The surface that the binder covers on its target, an SRPBCC family protein from Lentilactobacillus, consists of a largely hydrophobic stretch of helix and the neighbouring loops, which carry several charged side chains. The binder is a helical minibinder of 68 residues. All structures and binding outcomes described here come from computational prediction, not from measurement.

Target sequence: MNDKLFTNSVTINAKAAAARQILTNPSQLLKWVPEINAVDQSRDSFTITRSQEALNQVEVIIVELTDSTIIYHSRQGRLNYDLVFTLLESDNHLQIQEELIIDDSETKLPLKLLAPISKHALNVNLINLGRLIEGITMV

Starting binder sequence: DKEKEKKKKMQERLSKEVDEIVKNKGFKGANKEVLALFRKFIKTASEEEAKKAHKLLKEFIDEYAKNQ

Here is the predicted structure of the unmutated complex.
Amino acid sequence: MNDKLFTNSVTINAKAAAARQILTNPSQLLKWVPEINAVDQSRDSFTITRSQEALNQVEVIIVELTDSTIIYHSRQGRLNYDLVFTLLESDNHLQIQEELIIDDSETKLPLKLLAPISKHALNVNLINLGRLIEGITMV
Amino acid sequence: DKEKEKKKKMQERLSKEVDEIVKNKGFKGANKEVLALFRKFIKTASEEEAKKAHKLLKEFIDEYAKNQ
């Protein structure tokens, strides 16, 4: 793997199954990531269009599933990355860990500067995701 | 109110420094999205997070100046 840039975490009152239902479908990004304007699916890939001033104004995501993780592989944007969601269930509580891994082999972007900016932005989105998942769980 | 005034002055200084970075054609052309994200970040981040980002911005500017 390339460099892990940061990890965010949220703990919510939900089941892992509800989180998997949302996260395995990147079209749901429209519901919890405000800057995403469109998601166009073609077979196994999802083209994401973001509002102005995003680093990845257009990118393509492919989803990989493991037993306890959902991985978004983002390519064809300005910055290639993997976003790894790990689901840790305990009773009625679910911890969602969100890890950003950057392929920095060819980038000249100032990743030291971008890391805290991205961590903050993704954490806000992760909180929105938590609310969405709790909403469909109805606990 | 002194903490609000301090944060506002910090934000104004950061905005001025971003304006000067934009004037640099190389950084402006390659990194304008980075600058836009930084401006957006300092408006919504906590004062502690803004201070950390400001330090990193200064370090980045210093490295850029060394390489011209």

At the start, the binder's second helix runs across both parts of the site. Binder Ala30 and Glu33 engage target Arg78, Ala36 lies against target Glu53, and Leu37 against target Leu55. Binder Val34, Phe38 and Phe41 cover target Pro110, Leu114, Ile117 and His120. From the binder's third helix, Leu56 and Leu57 meet target Leu113, and Phe60 rests on target Pro110. Each design mutates the running best, initially this sequence, and is compared with it.

## Design 1: positions 37 and 45

Mutating binder leucine 37 to phenylalanine and alanine 45 to isoleucine is predicted to diminish binding sharply. In the starting design, Leu37 sits against target Leu55, while Ala45, in a binder loop, only grazes target His120. The variant has no reliable bound structure, so its contacts cannot be read. Both mutations add bulk and either could crowd the interface. Neither is kept.

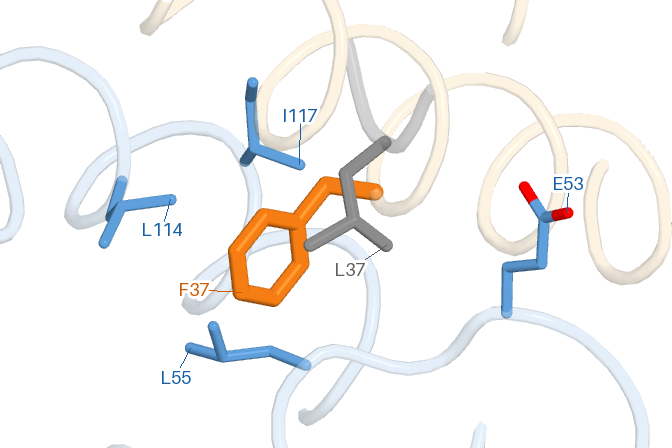
Leucine 37 to phenylalanine near target Glu53, Leu55, Leu114 and Ile117, with the old side chain in gray, the new one in orange and target residues in blue. Each close-up shows one of several predicted models, with close polar atoms joined by dashes; some don't hold up in repeat predictions, and the text doesn't count them.

## Design 2: positions 56 and 60

For leucine 56 to valine with phenylalanine 60 to lysine, the predicted effect is strongly negative. The original third-helix residues cover target Leu113 and Pro110, respectively, and the variant cannot be placed on the target with confidence. Valine is shorter and less suited to a helix, while lysine puts a charge where a ring lay against proline. Either could undermine this hydrophobic patch, and the starting design remains the running best.

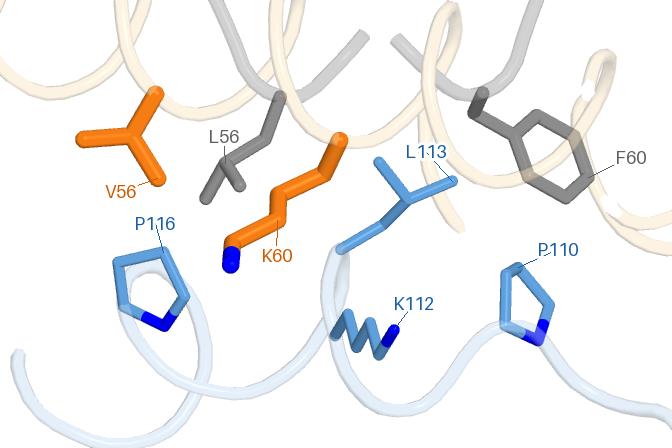
Leucine 56 to valine and phenylalanine 60 to lysine, with target Pro110, Lys112, Leu113 and Pro116.

## Design 3: positions 41 and 60

Changing phenylalanine 41 to tyrosine and phenylalanine 60 to tyrosine is expected to help. Binder Tyr41 retains the contacts with target Ile117 and His120 and also reaches target Pro116, while binder Tyr60 stays on target Pro110. Elsewhere, binder Val34 loses target Leu114 and binder Phe38 eases away from target Ile117. Tyrosine may suit these positions because it preserves the ring while offering a polar tip to solvent. The pair is carried forward, although their separate contributions are unknown.

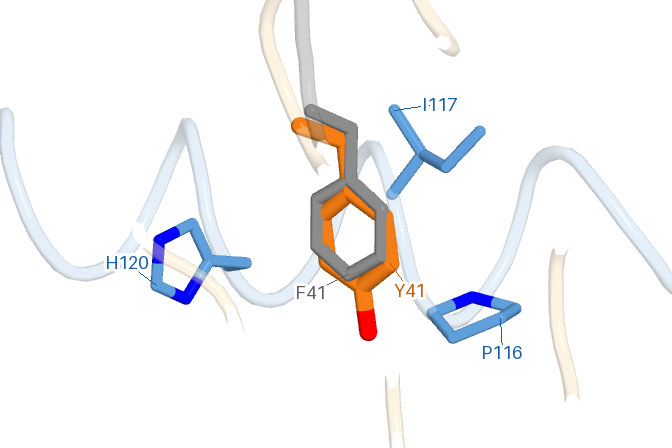
Phenylalanine 41 to tyrosine beside target Pro116, Ile117 and His120.

## Design 4: positions 37, 38 and 41

Leucine 37 to phenylalanine, phenylalanine 38 to isoleucine and tyrosine 41 to phenylalanine are together expected to hurt considerably. In the running best, these second-helix residues lie on target Leu55, lightly against target Ile117, and across target Pro116, Ile117 and His120, respectively. No dependable complex emerges for the variant, which is dropped. Phe37 also appears in design 1, suggesting that a ring fits poorly there, though it has other mutations alongside it both times.

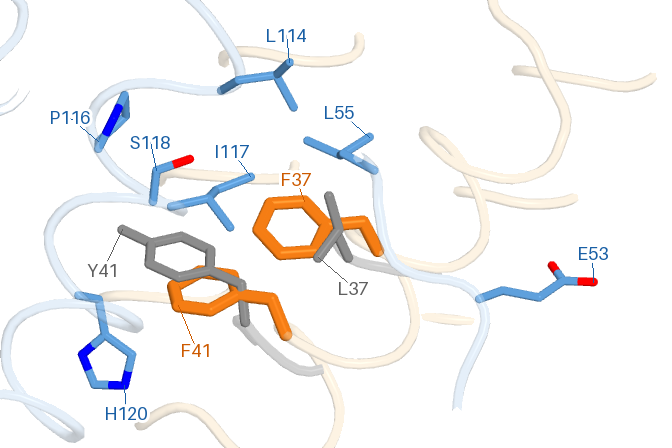
Leucine 37 to phenylalanine and tyrosine 41 to phenylalanine, with target residues including Leu55, Leu114, Pro116, Ile117 and His120.

## Design 5: positions 38, 53 and 60

The combination of phenylalanine 38 to serine, alanine 53 to isoleucine and tyrosine 60 to phenylalanine is predicted to diminish binding. Binder Ser38 merely brushes target Leu113 and Ile117. Binder Ile53 settles on target Leu113 and Pro116, where alanine hardly reached Leu113, and binder Phe60 adds target Leu113 to its contact with Pro110. Binder Val34 also regains target Leu114.

However, the salt bridge from binder Glu33 to target Arg78 disappears, as does a hydrogen bond from binder Thr44 to target His120. The added packing may not make up for these polar losses, and the running best stands.

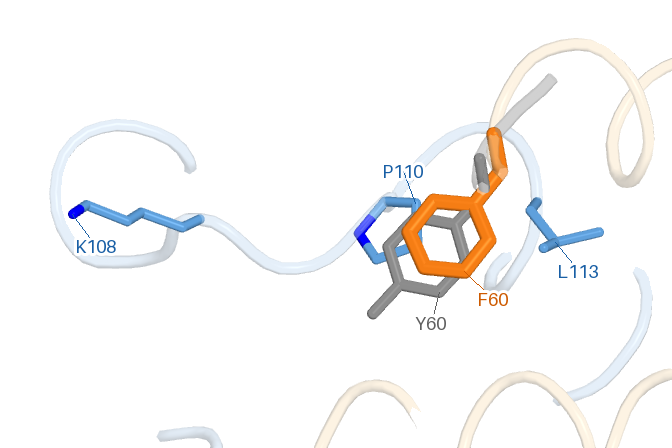
Tyrosine 60 to phenylalanine near target Lys108, Pro110 and Leu113.

## Design 6: positions 44 and 60

With threonine 44 to histidine and tyrosine 60 to phenylalanine, the predicted effect is large and negative. Binder Thr44 had hydrogen-bonded to target His120 and binder Tyr60 had covered target Pro110, but the variant's placement is too uncertain to assign contacts. Phe60 is compatible with a bound structure in earlier designs, so suspicion falls more on histidine, which may be too bulky to replace threonine's hydroxyl. Both mutations are discarded.

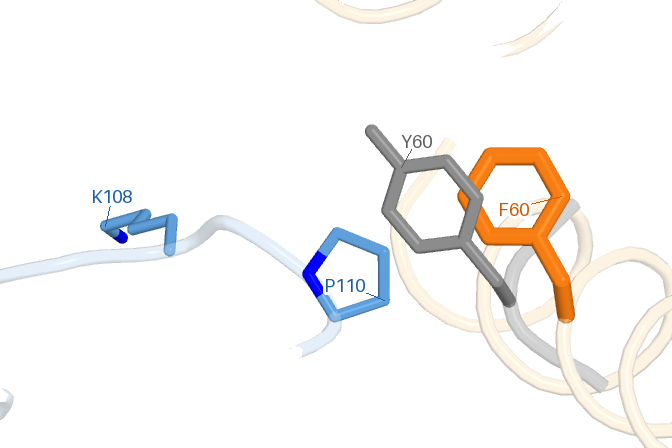
Tyrosine 60 to phenylalanine near target Lys108 and Pro110, with the variant laid onto the earlier design's pose.

## Design 7: positions 33, 34 and 37

Mutating glutamate 33 to aspartate, valine 34 to isoleucine and leucine 37 to glutamine is predicted to boost binding. Binder Asp33 preserves the salt bridge to target Arg78 and the contact with target Glu53, and adds a hydrogen bond to target Gln57. Binder Ile34 spans target Pro110 and Leu114, where valine reached only the proline. Binder Gln37 still lies against target Leu55 but now also hydrogen-bonds to the backbone of target Glu53, and binder Ala30 comes to rest on target Arg78.

Loops often leave polar groups exposed, which plausibly explains why a short acid and an amide suit this region. All three mutations enter the running best, with the credit shared.

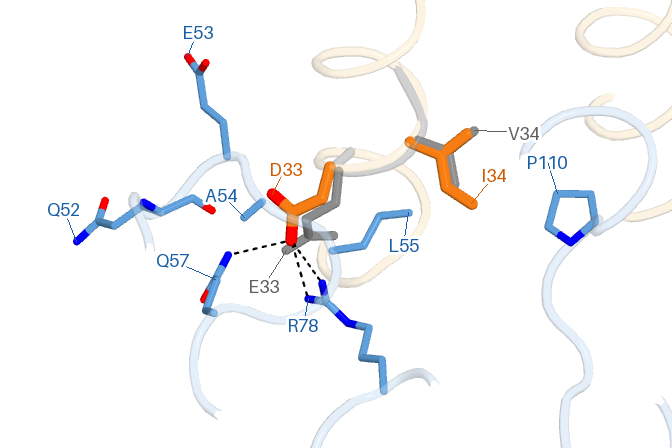
Glutamate 33 to aspartate and valine 34 to isoleucine, with target residues including Glu53, Leu55, Gln57, Arg78 and Pro110.

## Design 8: positions 33, 41 and 53

Aspartate 33 to histidine, tyrosine 41 to phenylalanine and alanine 53 to leucine are expected to hurt substantially. Binder His33 lies against target Leu55 and Arg78 but forms neither the salt bridge nor the hydrogen bond to target Gln57. Nearby, binder Ala30, Ala36 and Gln37 lose their packing on the target loops. Binder Phe41 gives up target Pro116, whereas binder Leu53 covers target Leu113, Pro116 and Ile117, and binder Tyr60 gains Leu113. As in design 5, more packing on the helix seems not to offset a weakened hold on the loops. The variant is set aside.

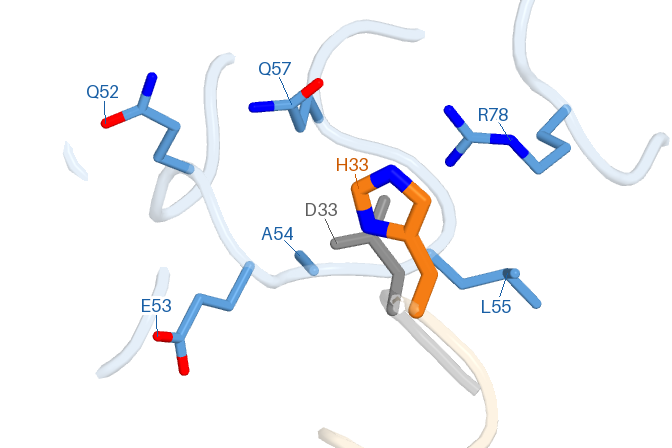
Aspartate 33 to histidine among target Glu53, Leu55, Gln57 and Arg78.

## Design 9: positions 11 and 53

The predicted effect of glutamine 11 to valine with alanine 53 to valine is positive. Binder position 11, in the first helix, has no persistent target contact in either form. Binder Val53 sits on target Pro116 and Ile117, where alanine only skimmed Leu113. Binder Tyr60 gains target Leu113, while binder Tyr41 loses target Pro116. Valine plausibly fills a small hydrophobic gap without displacing the rest of the interface, although position 11 may also contribute. This design becomes the running best.

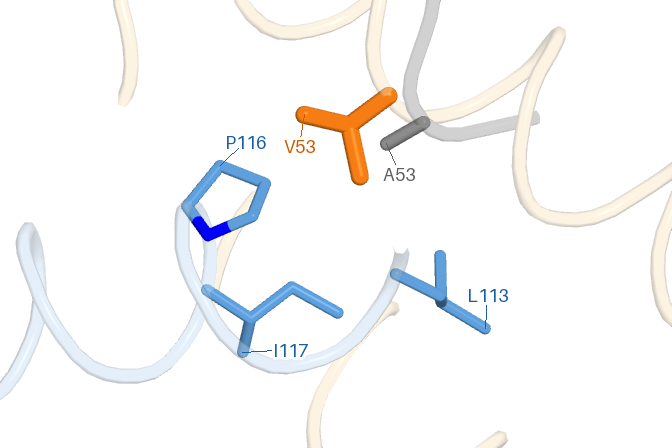
Alanine 53 to valine facing target Leu113, Pro116 and Ile117.

## Design 10: positions 40 and 53

Lysine 40 to asparagine with valine 53 to leucine is predicted to diminish binding greatly. Binder Lys40 had formed a salt bridge with target Glu35, and the shorter, neutral asparagine makes no lasting contact. Binder Leu53 adds target Leu113 to Pro116 and Ile117, but binder Gln37, Phe38 and Leu56 lose their packing on target Leu55, Ile117 and Leu113, respectively. A larger residue at 53 may wedge the surfaces apart, which would also fit designs 5 and 8, though the lost salt bridge is another candidate. Lys40 and Val53 stay.

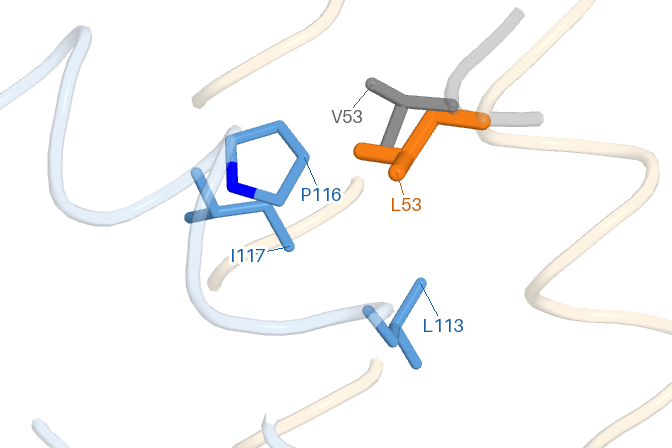
Valine 53 to leucine facing target Leu113, Pro116 and Ile117.

## Design 11: positions 25 and 51

Changing lysine 25 to leucine and lysine 51 to glutamate is expected to help. These positions, in the binder's first and third helices, make no sustained target contact before or after, so contacts do not explain the result. An effect on the binder's own fold or net charge is possible. Both mutations are carried forward.

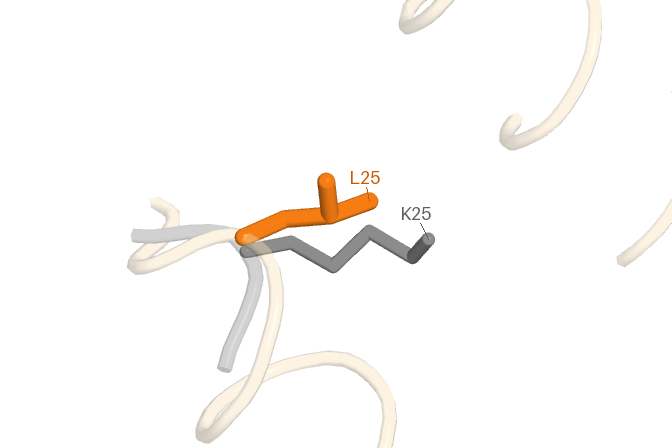
Lysine 25 to leucine, with no target residue close enough to be drawn.

## Design 12: positions 28 and 67

Lysine 28 to aspartate with asparagine 67 to glutamate leaves predicted binding about the same. Neither the binder loop position nor the one at the end of the third helix engages the target steadily in either form. Extra negative charge here brings no evident benefit, and the running best is retained.

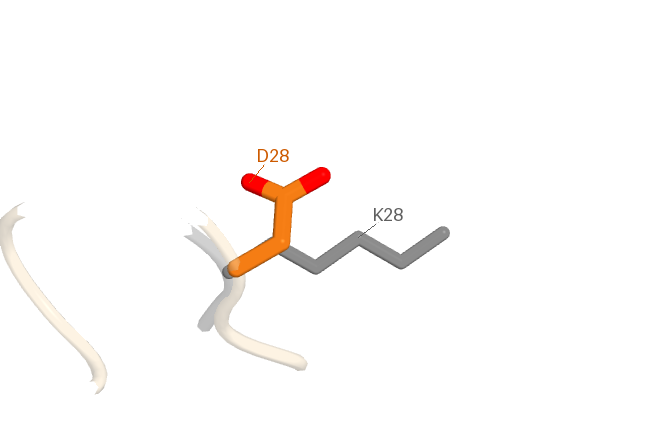
Lysine 28 to aspartate, with no target residue in range.

## Design 13: positions 24 and 28

For asparagine 24 to lysine with lysine 28 to aspartate, the predicted effect is essentially neutral. The old and new residues, in the binder's first helix and the following loop, all lack stable target contacts. This corner appears tolerant of such polar exchanges, and neither is adopted.

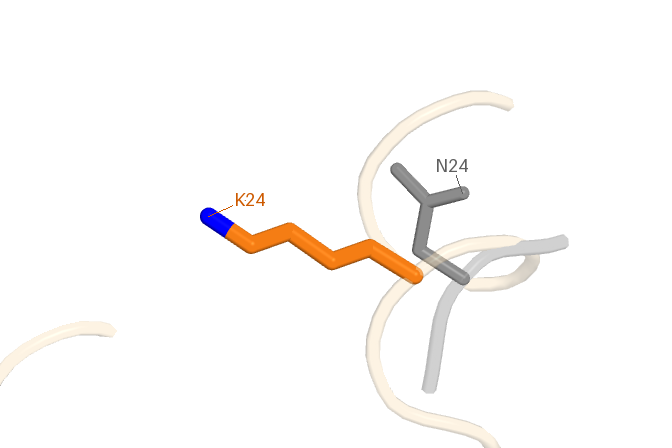
Asparagine 24 to lysine, with no target residue near enough to show.

## Design 14: positions 19 and 39

Aspartate 19 to asparagine and arginine 39 to phenylalanine are together expected to hurt. Neither position, in the binder's first and second helices, holds a target contact before or after. Even so, binder Asp33 trades target Glu53 for Leu55, binder Ala30 leaves target Arg78, and binder Phe38 leaves target Ile117. Removing these charges may shift the second helix indirectly. The running best is unchanged.

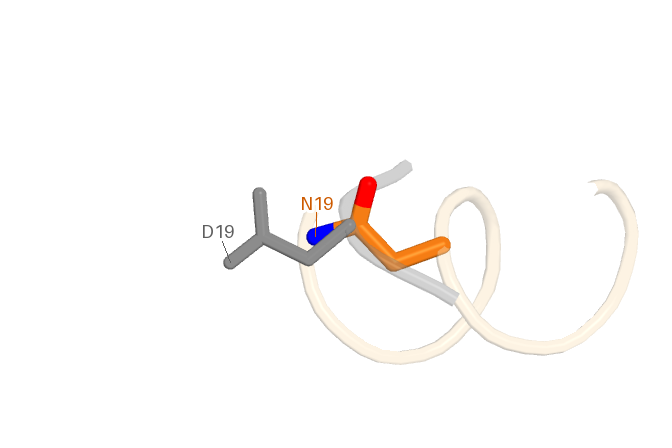
Aspartate 19 to asparagine, with no target residue close enough to appear.

## Design 15: positions 36 and 37

Mutating alanine 36 to lysine and glutamine 37 to tryptophan has a strongly negative predicted effect. Binder Lys36 lies against target Glu53, as alanine did, without forming a salt bridge. Binder Trp37 keeps target Leu55 and reaches Leu114, but forfeits the hydrogen bond to the backbone of target Glu53. Together with the Phe37 designs, this suggests that the position is ill suited to aromatic bulk. The pair is not kept.

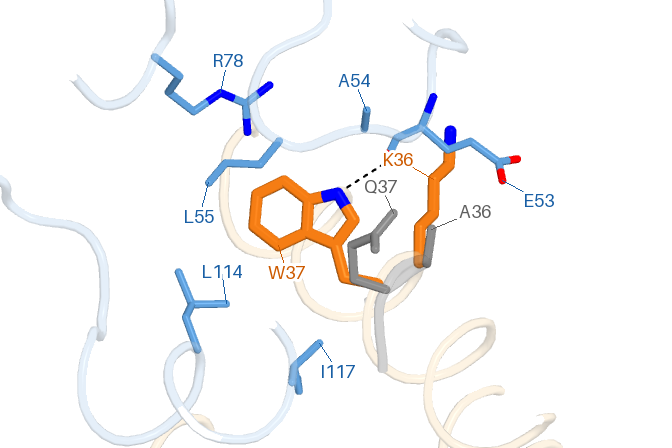
Glutamine 37 to tryptophan and alanine 36 to lysine, with target residues including Glu53, Leu55, Arg78 and Leu114.

## Design 16: positions 22 and 56

Valine 22 to alanine with leucine 56 to lysine is expected to make little difference. Binder position 22, in the first helix, remains without a steady target contact. Binder Lys56 lies on target Leu113 as leucine did, presumably using the hydrocarbon part of its side chain. This tolerance hints that the loss in design 2 arises from position 60 or from the shape of valine at 56. The running best stays in place.

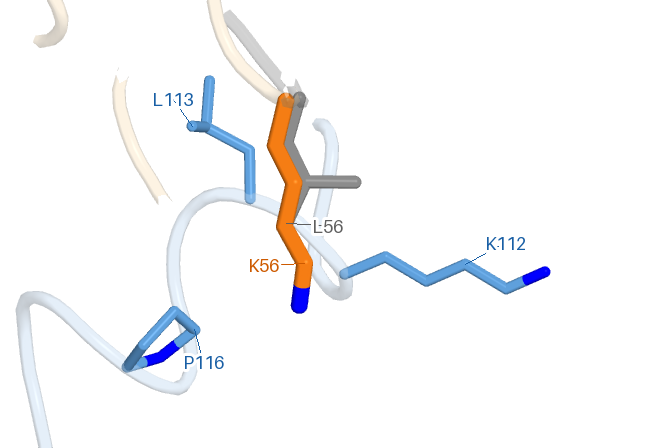
Leucine 56 to lysine beside target Lys112, Leu113 and Pro116.

## The best design and what the target favors

Design 11 is the best overall. It has a confidently modelled interface and is predicted to bind far better than the starting design. It carries Val11, Leu25, Asp33, Ile34, Gln37, Tyr41, Glu51, Val53 and Tyr60.

Final binder sequence: DKEKEKKKKMVERLSKEVDEIVKNLGFKGANKDILAQFRKYIKTASEEEAEKVHKLLKEYIDEYAKNQ

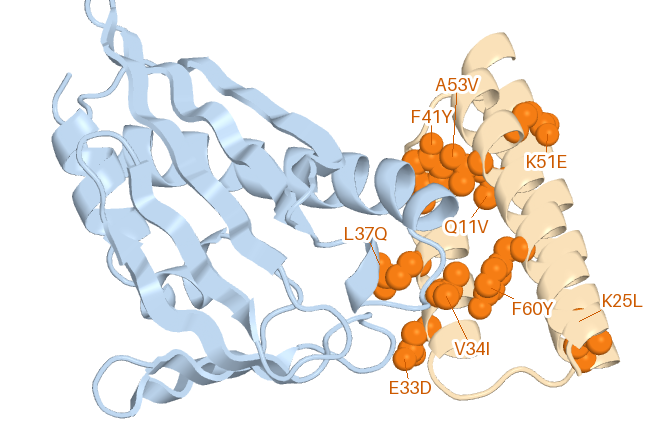
The whole final complex, with the target in pale blue, the binder in pale orange and side chains that differ from the start as orange spheres.

Against the target's loops, the predictions favor compact and polar binder residues: a short acid at 33 for target Arg78 and Gln57, an amide at 37 for the backbone of target Glu53, and alanines at 30 and 36 alongside them.

Along the target's helix, they favor fitted hydrophobic side chains. Binder Ile34 and Tyr60 cover target Pro110, Phe38 and Val53 meet target Ile117, and Tyr41 spans target Ile117 and His120, with the small hydroxyl of binder Thr44 also bonding to that histidine. Target Leu113 takes binder Leu57 and a side chain with enough hydrocarbon reach at 56, either leucine or lysine.

Because every mutation is tested alongside others, the cautions are inferences. The predictions disfavor aromatic rings at binder position 37, histidine at 33 or 44, lysine at 60, anything larger than valine at 53, and added packing that comes at the cost of the polar contacts with target Arg78 and His120.